A glutamate on a helix of the target, a DksA C4-type domain-containing protein from Streptomyces, takes hydrogen bonds from both CDR2 and CDR3 of the starting nanobody. All structures and binding effects here come from computation, with nothing measured.

Target sequence: MNDLPPDLPRLTVLETYLDLQLRAVRRSIAELQHPPVSPAAEAWTLERIRTDPQRPLGRLHRSTCHLSSGPTLNRMEARLALREPGIEPCTGCLPEEGLRE

Starting nanobody: QVQLVESGGSLVQPGGSLRLSCAASGRTSSIYAVGWFRQAPGKEREFVAAITLRRGITNYADSAKGRFTLSRDNTKNTVYLQMNSLKPDDTAVYYCAAGDGGIAGSDRGLYDYWGQGTQVTVSS

A model of the two together, with the target as the first chain:
């Protein structure tokens, strides 16, 4: 079970390729589970993580994310949220893709 | 524990102007964004505009763009909504809302504190 190249440069290229393929698979799974309604099902949610009342934290999700919760944000609001301290993108749904332009 | 009080609602003729005020008291250090919503009789409460208190970033609903302007006076813990070119469709109770998230967003769930409302009536 070892068809991998032995050198760092080729391993790095392979890692990048596999990461891109994994993202495409995850996107396809999400579309099958939560098909978009007409072309603009572009919405995000802000999960509020209130472990410390002095430091409110948040996690941004795509609205189709299984972990999605909280109020809904449109594209402009989601971009503003990513600029706020204490708000992080969900690592499972990659909500920041496409928000940077 | 924040209290919001709106003022400035009035009867005006179409084309007229009003300035609404939202004054905050209590633990105002926990407020990072202020939004304005409105509700006409028989309709759902809808977003009008919002502003972040530290950076002054604004967000306007399409119905408000070009006619309404937000400003803030952080020394008075007050946000102002200047409404120009008023139309009969602007008739509603206007509510001020505040949240601790720093997002000038349109979803009511972003706001934890709400005022009692001030009536704006634009005669036709």
């Amino acid at each position: 079970m070892n068809d991998l190249p032995p050198d760092l440069p080729r391993l790095t290229v392979l890692e990048t390729y596999l990461d891109l393929q994994l993202r495409a698979v995850r996107r396809s799974i999400a579309e099958l589970q939560h098909p978009p309604v007409s072309p603009a099902a572009e919405a995000w949610t802000l999960e509020r993580i209130r472990t410390d009342p002095q430091r409110p934290l948040g996690r941004l999700h795509r609205s189709t994310c299984h972990l999605s919760s909280g109020p809904t944000l449109n594209r402009m609001e989601a971009r503003l949220a990513l600029r706020e301290p204490g708000i992080e993108p969900c690592t499972g749904c990659l909500p920041e893709e496409g928000l940077r332009e | 524990q924040v209290q919001l009080v709106e003022s400035g609602g009035s009867l005006v003729q179409p084309g007229g102007s009003l300035r609404l005020s939202c004054a905050a008291s209590g633990r105002t250090s926990s407020i990072y964004a202020v939004g304005w919503f409105r509700q006409a009789p028989g309709k759902e409460r809808e977003f009008v505009a919002a502003i972040t208190l530290r950076r002054g970033i604004t967000n306007y609903a399409d119905s408000a763009k070009g006619r309404f302007t937000l400003s803030r006076d952080n020394t008075k813990n007050t946000v102002y909504l200047q409404m120009n070119s008023l139309k009969p469709d602007d008739t509603a109770v206007y509510y001020c809302a505040a949240g601790d998230g720093g997002i000038a967003g349109s979803d009511r769930g972003l706001y934890d504190y709400w005022g009692q409302g001030t009536q704006v009536t634009v005669s036709s």

Numbering runs sequentially along each chain, without an antibody scheme. Each step mutates the parent sequence, the best design so far.

## Step 1: D100T

Binder Asp100, in CDR3, forms a salt bridge with target Arg48. Variant D100T is predicted to behave as an improved binder and becomes the parent sequence. Threonine only grazes target Arg48, Thr51 and Pro53, so the gain may be indirect: binder Tyr32 now hydrogen-bonds to target Glu84, and binder Ile103 shifts from target Ile87 toward Leu73 and Glu77.

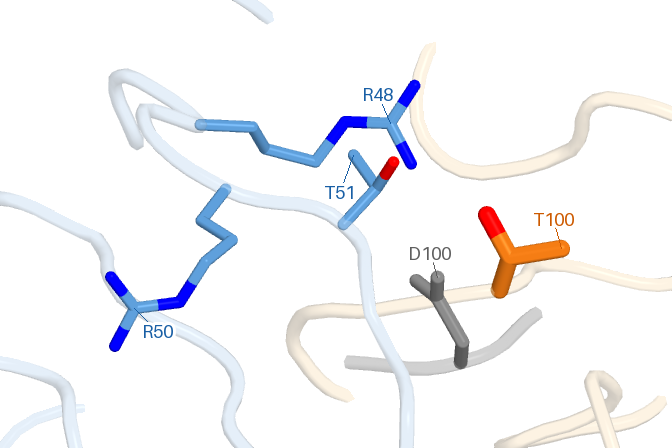
D100T, with the old side chain gray, the new one orange, and target Arg48, Arg50 and Thr51 blue. Here and below, any dashes link polar atoms that lie close in one sampled model; the description keeps to bonds found in a majority of the models.

## Step 2: Y32W

If we introduce Y32W in CDR1, replacing the tyrosine bonded to target Glu84, predicted binding holds steady. Tryptophan lies against target Gln54, Arg55 and Pro56, perhaps trading the hydrogen bond for packing of similar worth. The parent sequence stays.

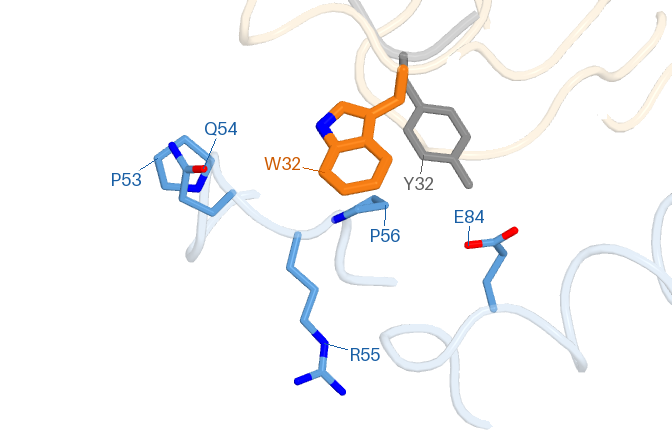
Y32W beside target Gln54, Arg55, Pro56 and Glu84.

## Step 3: S29R, G105F, L110V

Binder Ser29 and Gly105 brush target Pro53 and Glu77 respectively, while Leu110 rests on target Pro71. Here the mutations sharply lower predicted binding and are dropped. No reliable pose emerges; phenylalanine may not fit where glycine sat.

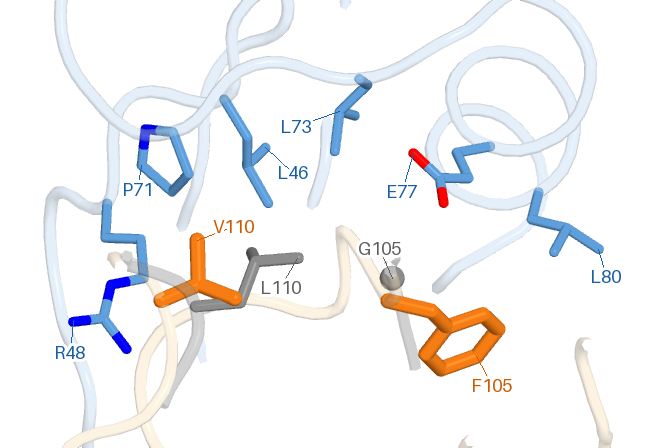
G105F and L110V, overlaid on the earlier pose near target Pro71 and Glu77.

## Step 4: R54S, T100D, D107Q

Binder Arg54 and Thr100 touch the target lightly, while Asp107 meets target Pro71 and hydrogen-bonds to the Thr72 backbone. The variant is modelled as a severely compromised binder and is discarded. Its placement is uncertain, but undoing the first step and disturbing that bond could both contribute.

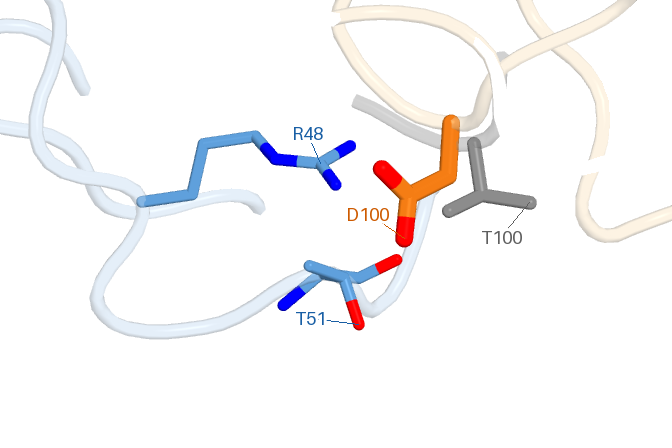
T100D, overlaid on the earlier pose near target Arg48 and Thr51.

## Step 5: R54Q, G101V, D112W

Binder Arg54 grazes target Gln54, and binder Gly101 grazes target Arg48, now the salt-bridge partner of binder Asp112. If we introduce these mutations, we expect looser binding, so none is kept. The glutamine finds no stable partner, the valine makes only faint contact, and the tryptophan leans on Arg48. Losing the charge pair is a plausible cost.

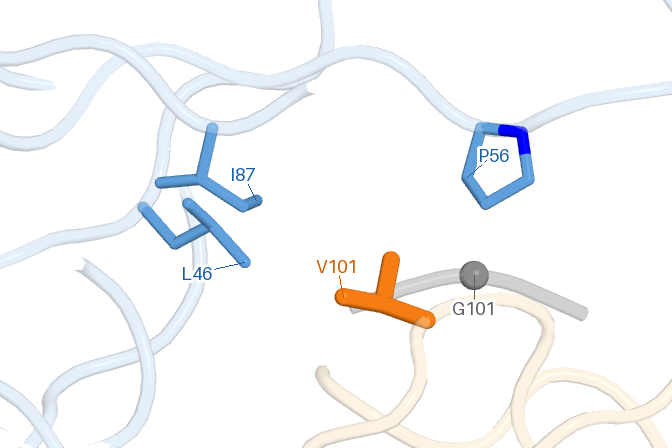
G101V beside target Leu46, Pro56 and Ile87.

## Step 6: R54N, G101N, G105F

Binder Arg54, Gly101 and Gly105 skim target Gln54, Arg48 and Glu77 respectively. Here the mutations greatly lower computed binding and are rejected. No dependable complex results, possibly because CDR3 needs the small size or flexibility of at least one of these glycines.

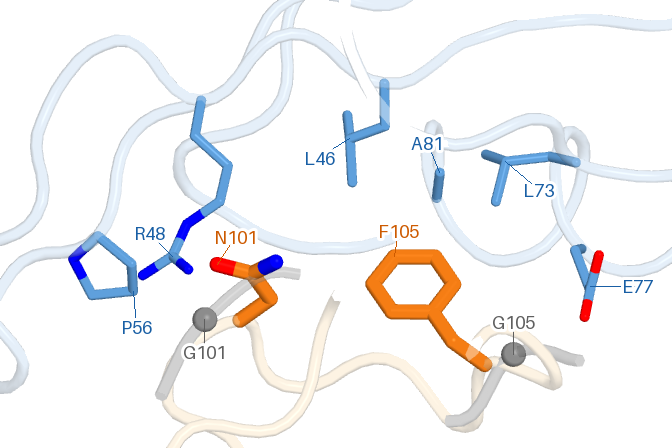
G105F and G101N near target Leu46, Arg48, Leu73 and Glu77.

## Step 7: I103E

Binder Ile103 nestles against target Leu73, Glu77 and Ala81. Variant I103E is predicted to be a much poorer binder and is set aside. Although no pose can be trusted, the likely penalty is burying a carboxylate on a largely nonpolar patch, beside the like charge of Glu77.

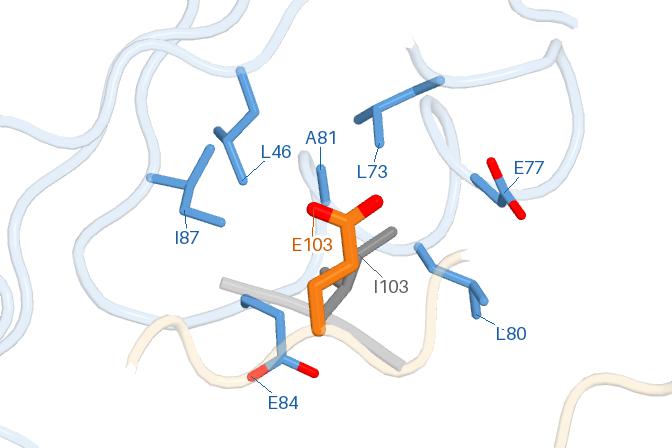
I103E, overlaid on the earlier pose among target Leu73, Glu77 and Ala81.

## Step 8: G102V, I103D, D107N

Binder Gly102 skims target Leu46, Glu84 and Ile87; binder Ile103 covers the nonpolar patch, and Asp107 holds the backbone of target Thr72. With these mutations we see far looser predicted binding, and the parent sequence stands. The pose is unresolved. An acid at 103 is again suspect, though its effect is not isolated.

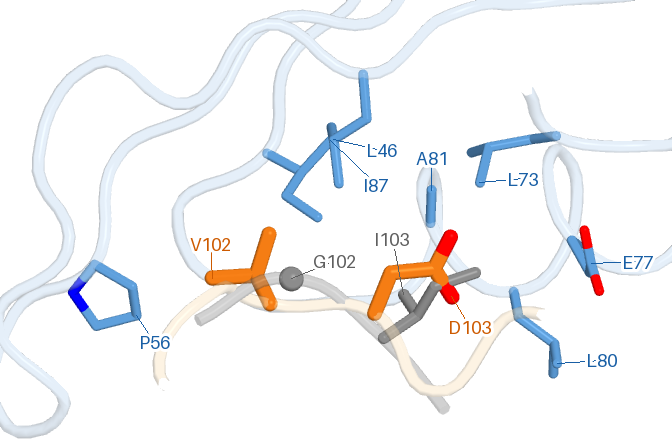
I103D and G102V, overlaid on the earlier pose near target Leu46, Leu73 and Ile87.

## Step 9: S30T

Binder Ser30, in CDR1, just reaches target Pro53. Here S30T keeps predicted binding steady and is not adopted. Threonine sits more fully against the proline ring, but an extra methyl group apparently adds little.

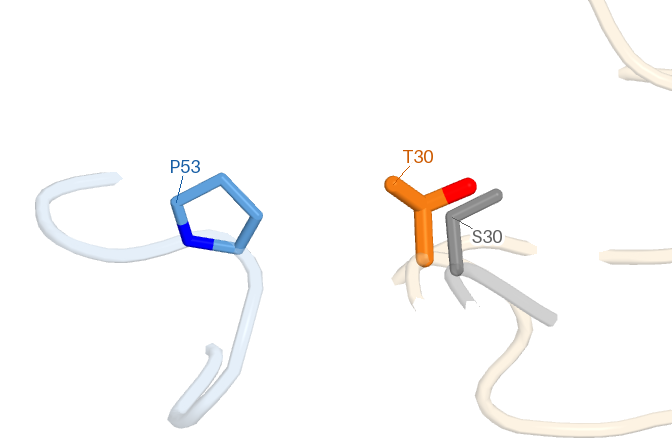
S30T beside target Pro53.

## Step 10: G102D

Binder Gly102 lightly contacts target Leu46, Glu84 and Ile87. Variant G102D is computed to be a compromised binder and is dropped. Aspartate lands near Glu84, which loses its hydrogen bond to binder Tyr32. Repulsion between the acids is the probable cause.

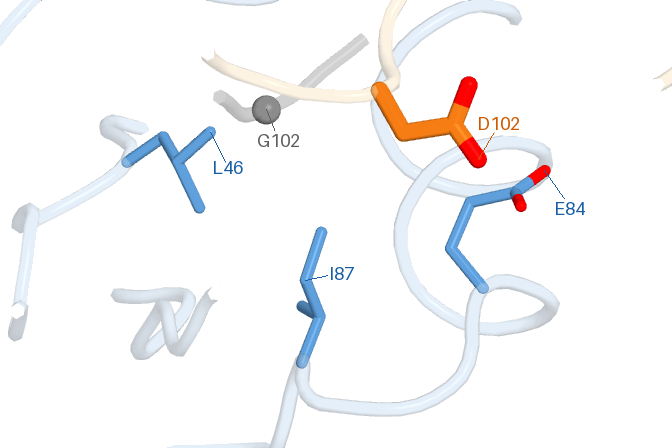
G102D beside target Leu46, Glu84 and Ile87.

## Step 11: R54S, I57F, G105R

In CDR2, Arg54 brushes target Gln54 and Ile57 rests on target Leu80; in CDR3, Gly105 skims target Glu77. If we introduce these mutations, modelled binding is much looser, and none survives. No credible pose shows why, though a large residue again replaces Gly105.

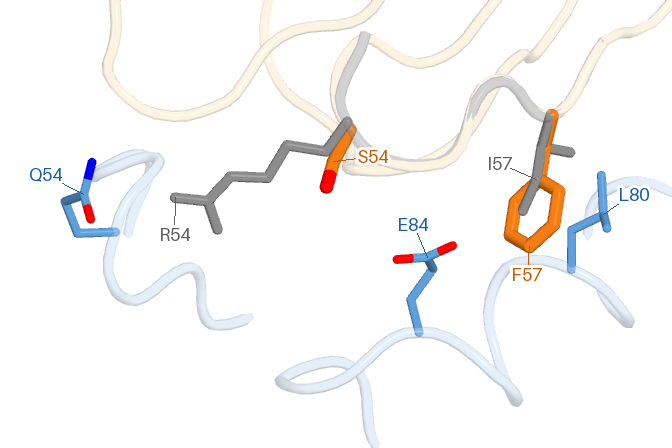
I57F and R54S, overlaid on the earlier pose near target Gln54, Leu80 and Glu84.

## Step 12: I57K, I103W, L110E

Binder Ile57, Ile103 and Leu110 cover target Leu80, the patch around Leu73, and Pro71 respectively. Here the mutations steeply lower predicted binding and are discarded. The complex is ill-defined; charges on nonpolar surfaces and an oversized tryptophan are both plausible causes.

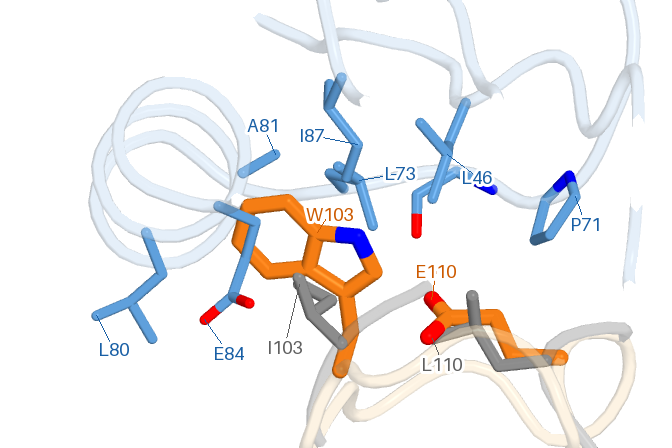
I103W and L110E, overlaid on the earlier pose near target Pro71, Leu73 and Ala81.

## Step 13: G101M, I103M, L110F

In CDR3, Gly101 grazes target Arg48, Ile103 meets target Leu73, Glu77 and Ala81, and Leu110 meets target Pro71. The variant is predicted to behave as an improved binder and becomes the parent sequence.

Met101 lies across target Leu46, Arg48 and Pro71. Met103 keeps the isoleucine's partners and adds target Ile87, while Phe110 spans target Pro71 and Leu73. Flexible methionines and a broad ring probably cover this nonpolar surface more completely, although binder Ile57 leaves target Leu80. The credit belongs to the mutations jointly.

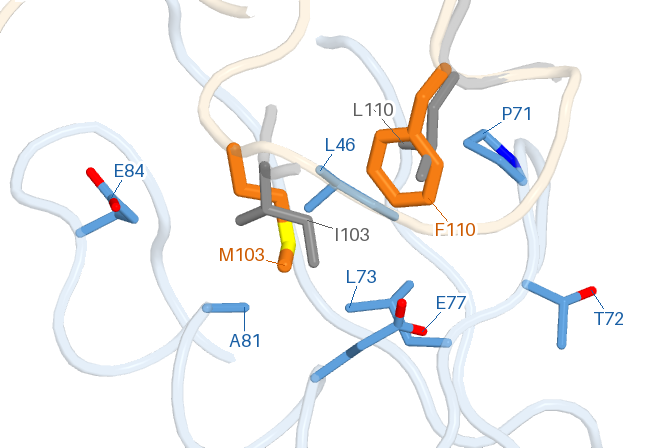
I103M and L110F against target Pro71, Leu73, Glu77 and Ala81.

## Step 14: F110I

If we introduce F110I, removing the ring that spans target Pro71 and Leu73, we expect looser binding, so phenylalanine stays. Isoleucine reaches only Pro71, and binder Met103 also loses Leu73. The ring seems to support its neighbor's packing as well as its own.

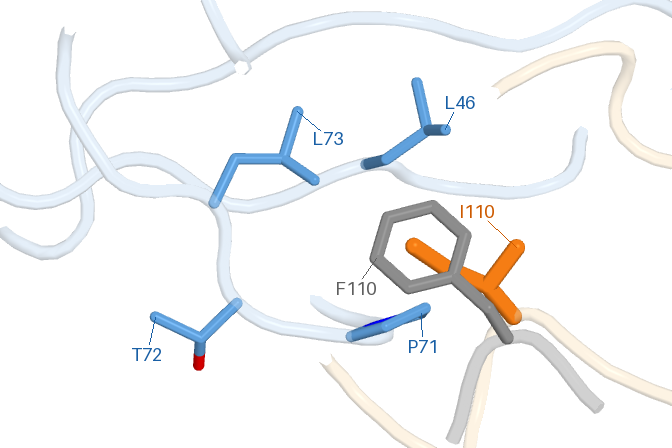
F110I beside target Leu46, Pro71 and Leu73.

## Step 15: S30F

Binder Ser30 now sits against target Pro53. Here S30F keeps computed binding steady, leaving the parent sequence unchanged. Phenylalanine meets the same proline and finds no further partner, which may explain the tie.

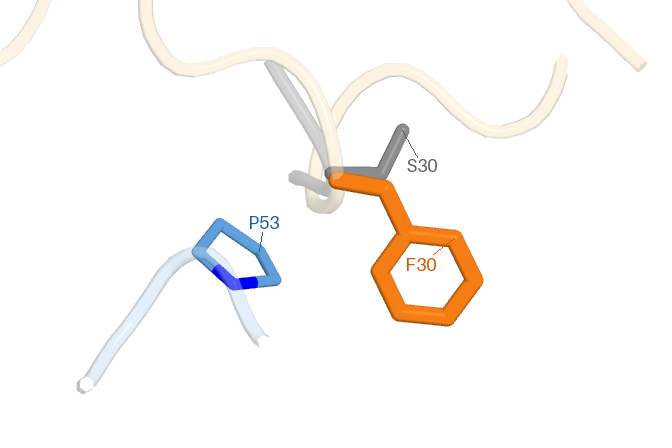
S30F beside target Pro53.

## Step 16: S29R, S30F, Y32W

In CDR1, Ser29 brushes target Gln54, Ser30 rests on target Pro53, and Tyr32 touches target Pro56 while hydrogen-bonding to Glu84. The variant is modelled as an improved binder and becomes the parent sequence.

Arg29 lies on target Pro53, and Phe30 covers target Thr51, Asp52 and Pro53. Trp32 lines target Gln54, Arg55 and Pro56 and hydrogen-bonds to the Asp52 backbone. Binder Arg54 also gains a bond to the backbone of target Pro53. Since S30F and Y32W were each neutral in earlier backgrounds, the gain may reflect cooperation around this proline-bearing loop, a contribution from Arg29, or both.

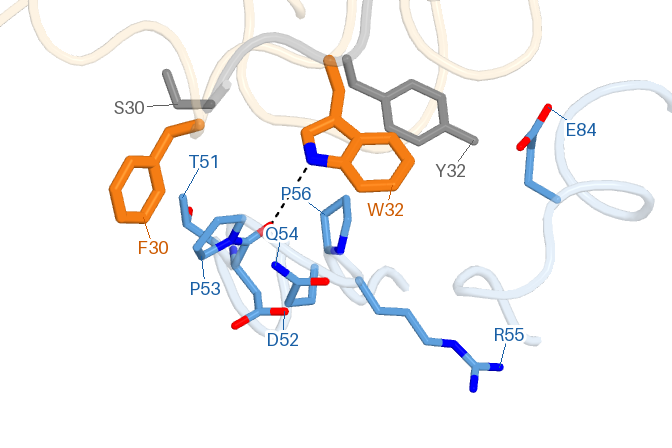
Y32W and S30F along the target loop from Thr51 to Pro56.

## Step 17: R54Y, F110I, D112W

Binder Arg54 bonds to the backbone of target Pro53, Phe110 covers target Leu46, Pro71 and Leu73, and binder Asp112 pairs with target Arg48. With these mutations we see far looser predicted binding, and none is kept. No convincing pose remains; lost polar bonds may compound the cost already seen for F110I.

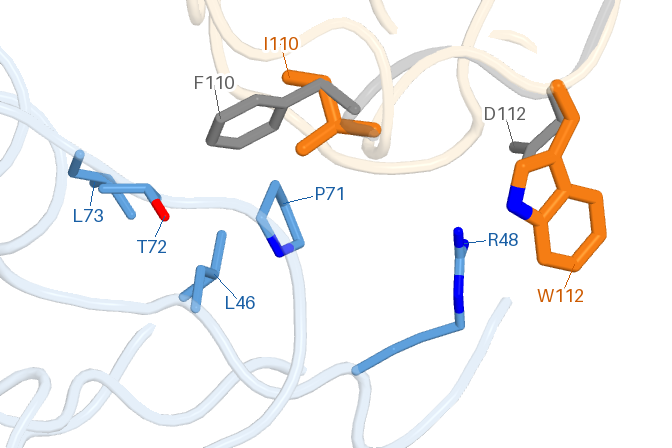
D112W and F110I, overlaid on the earlier pose near target Arg48, Pro71 and Leu73.

## Step 18: R29G, D107L, F110N

Binder Arg29 touches target Pro53, Asp107 bonds to the backbone of target Thr72, and Phe110 covers the adjacent nonpolar surface. Here the mutations drastically lower expected binding and are rejected. The geometry is uncertain, but leucine's side chain cannot hydrogen-bond, and asparagine is probably a poor substitute for the ring.

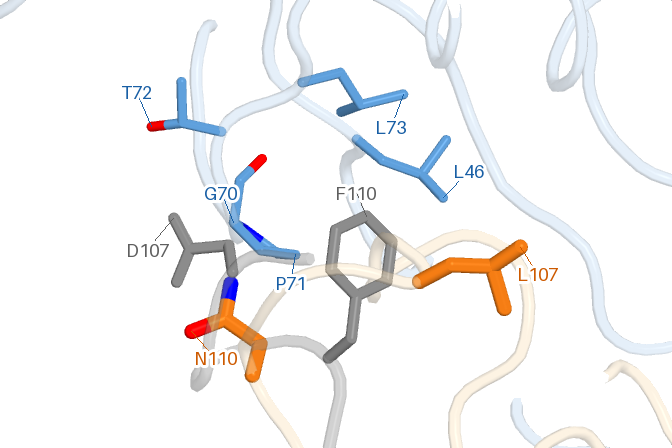
F110N and D107L, overlaid on the earlier pose near target Pro71, Thr72 and Leu73.

## Step 19: F30S, T100R, M103V

Binder Phe30 covers target Thr51 through Pro53, Thr100 hydrogen-bonds to target Arg48, and Met103 reaches target Leu46, Leu73, Glu77, Ala81 and Ile87. The variant is predicted to bind about as well as the parent sequence, which is retained. Serine keeps only Pro53, valine keeps Ala81 and Ile87, and arginine approaches the like charge of Arg48. New hydrogen bonds may compensate, from binder Thr52 to target Glu84 and from binder Arg55 to the backbone of target Arg83.

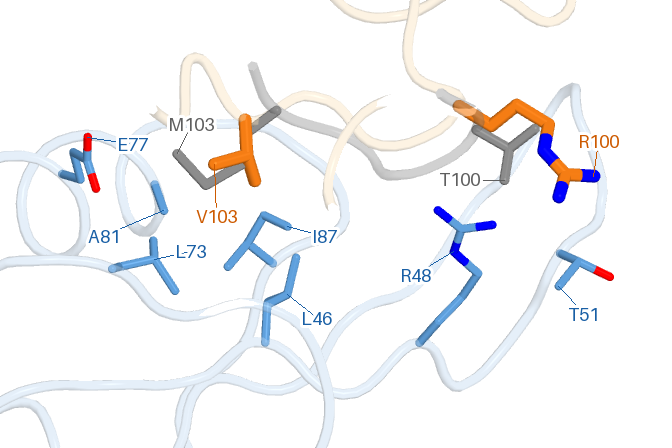
M103V and T100R near target Arg48, Ala81 and Ile87.

## What the target favors

The best design comes from step 16 and carries S29R, S30F, Y32W, D100T, G101M, I103M and L110F. It is predicted to bind far better than the start, with moderate confidence in its interface.

Final nanobody: QVQLVESGGSLVQPGGSLRLSCAASGRTRFIWAVGWFRQAPGKEREFVAAITLRRGITNYADSAKGRFTLSRDNTKNTVYLQMNSLKPDDTAVYYCAAGTMGMAGSDRGFYDYWGQGTQVTVSS

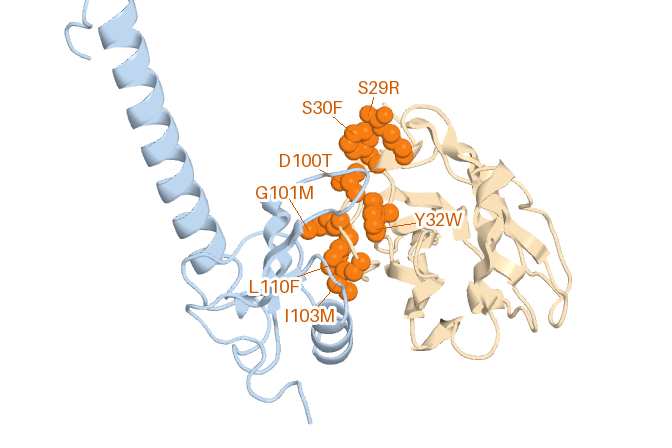
The final complex, with the target pale blue, the binder pale orange and side chains that differ from the start as orange spheres.

The predictions favor nonpolar CDR3 side chains over target Leu46, Pro71, Leu73, Ala81 and Ile87: methionines at 101 and 103, together with phenylalanine at 110. In CDR1 they favor Arg29, Phe30 and Trp32 as a set, wrapping the target loop from Thr51 to Pro56. Polar contacts complete the modelled interface: binder Asn59 and Ser106 with target Glu77, binder Asp107 with the backbone of target Thr72, and binder Thr100 and Asp112 with target Arg48.

They disfavor acids at binder positions 102 and 103, near the target's glutamates, and prefer threonine to aspartate at 100 and phenylalanine to isoleucine at 110. Bulk at 105 and replacement of Asp107 or Asp112 also accompany weaker predicted binding, although that evidence comes only from combined mutations.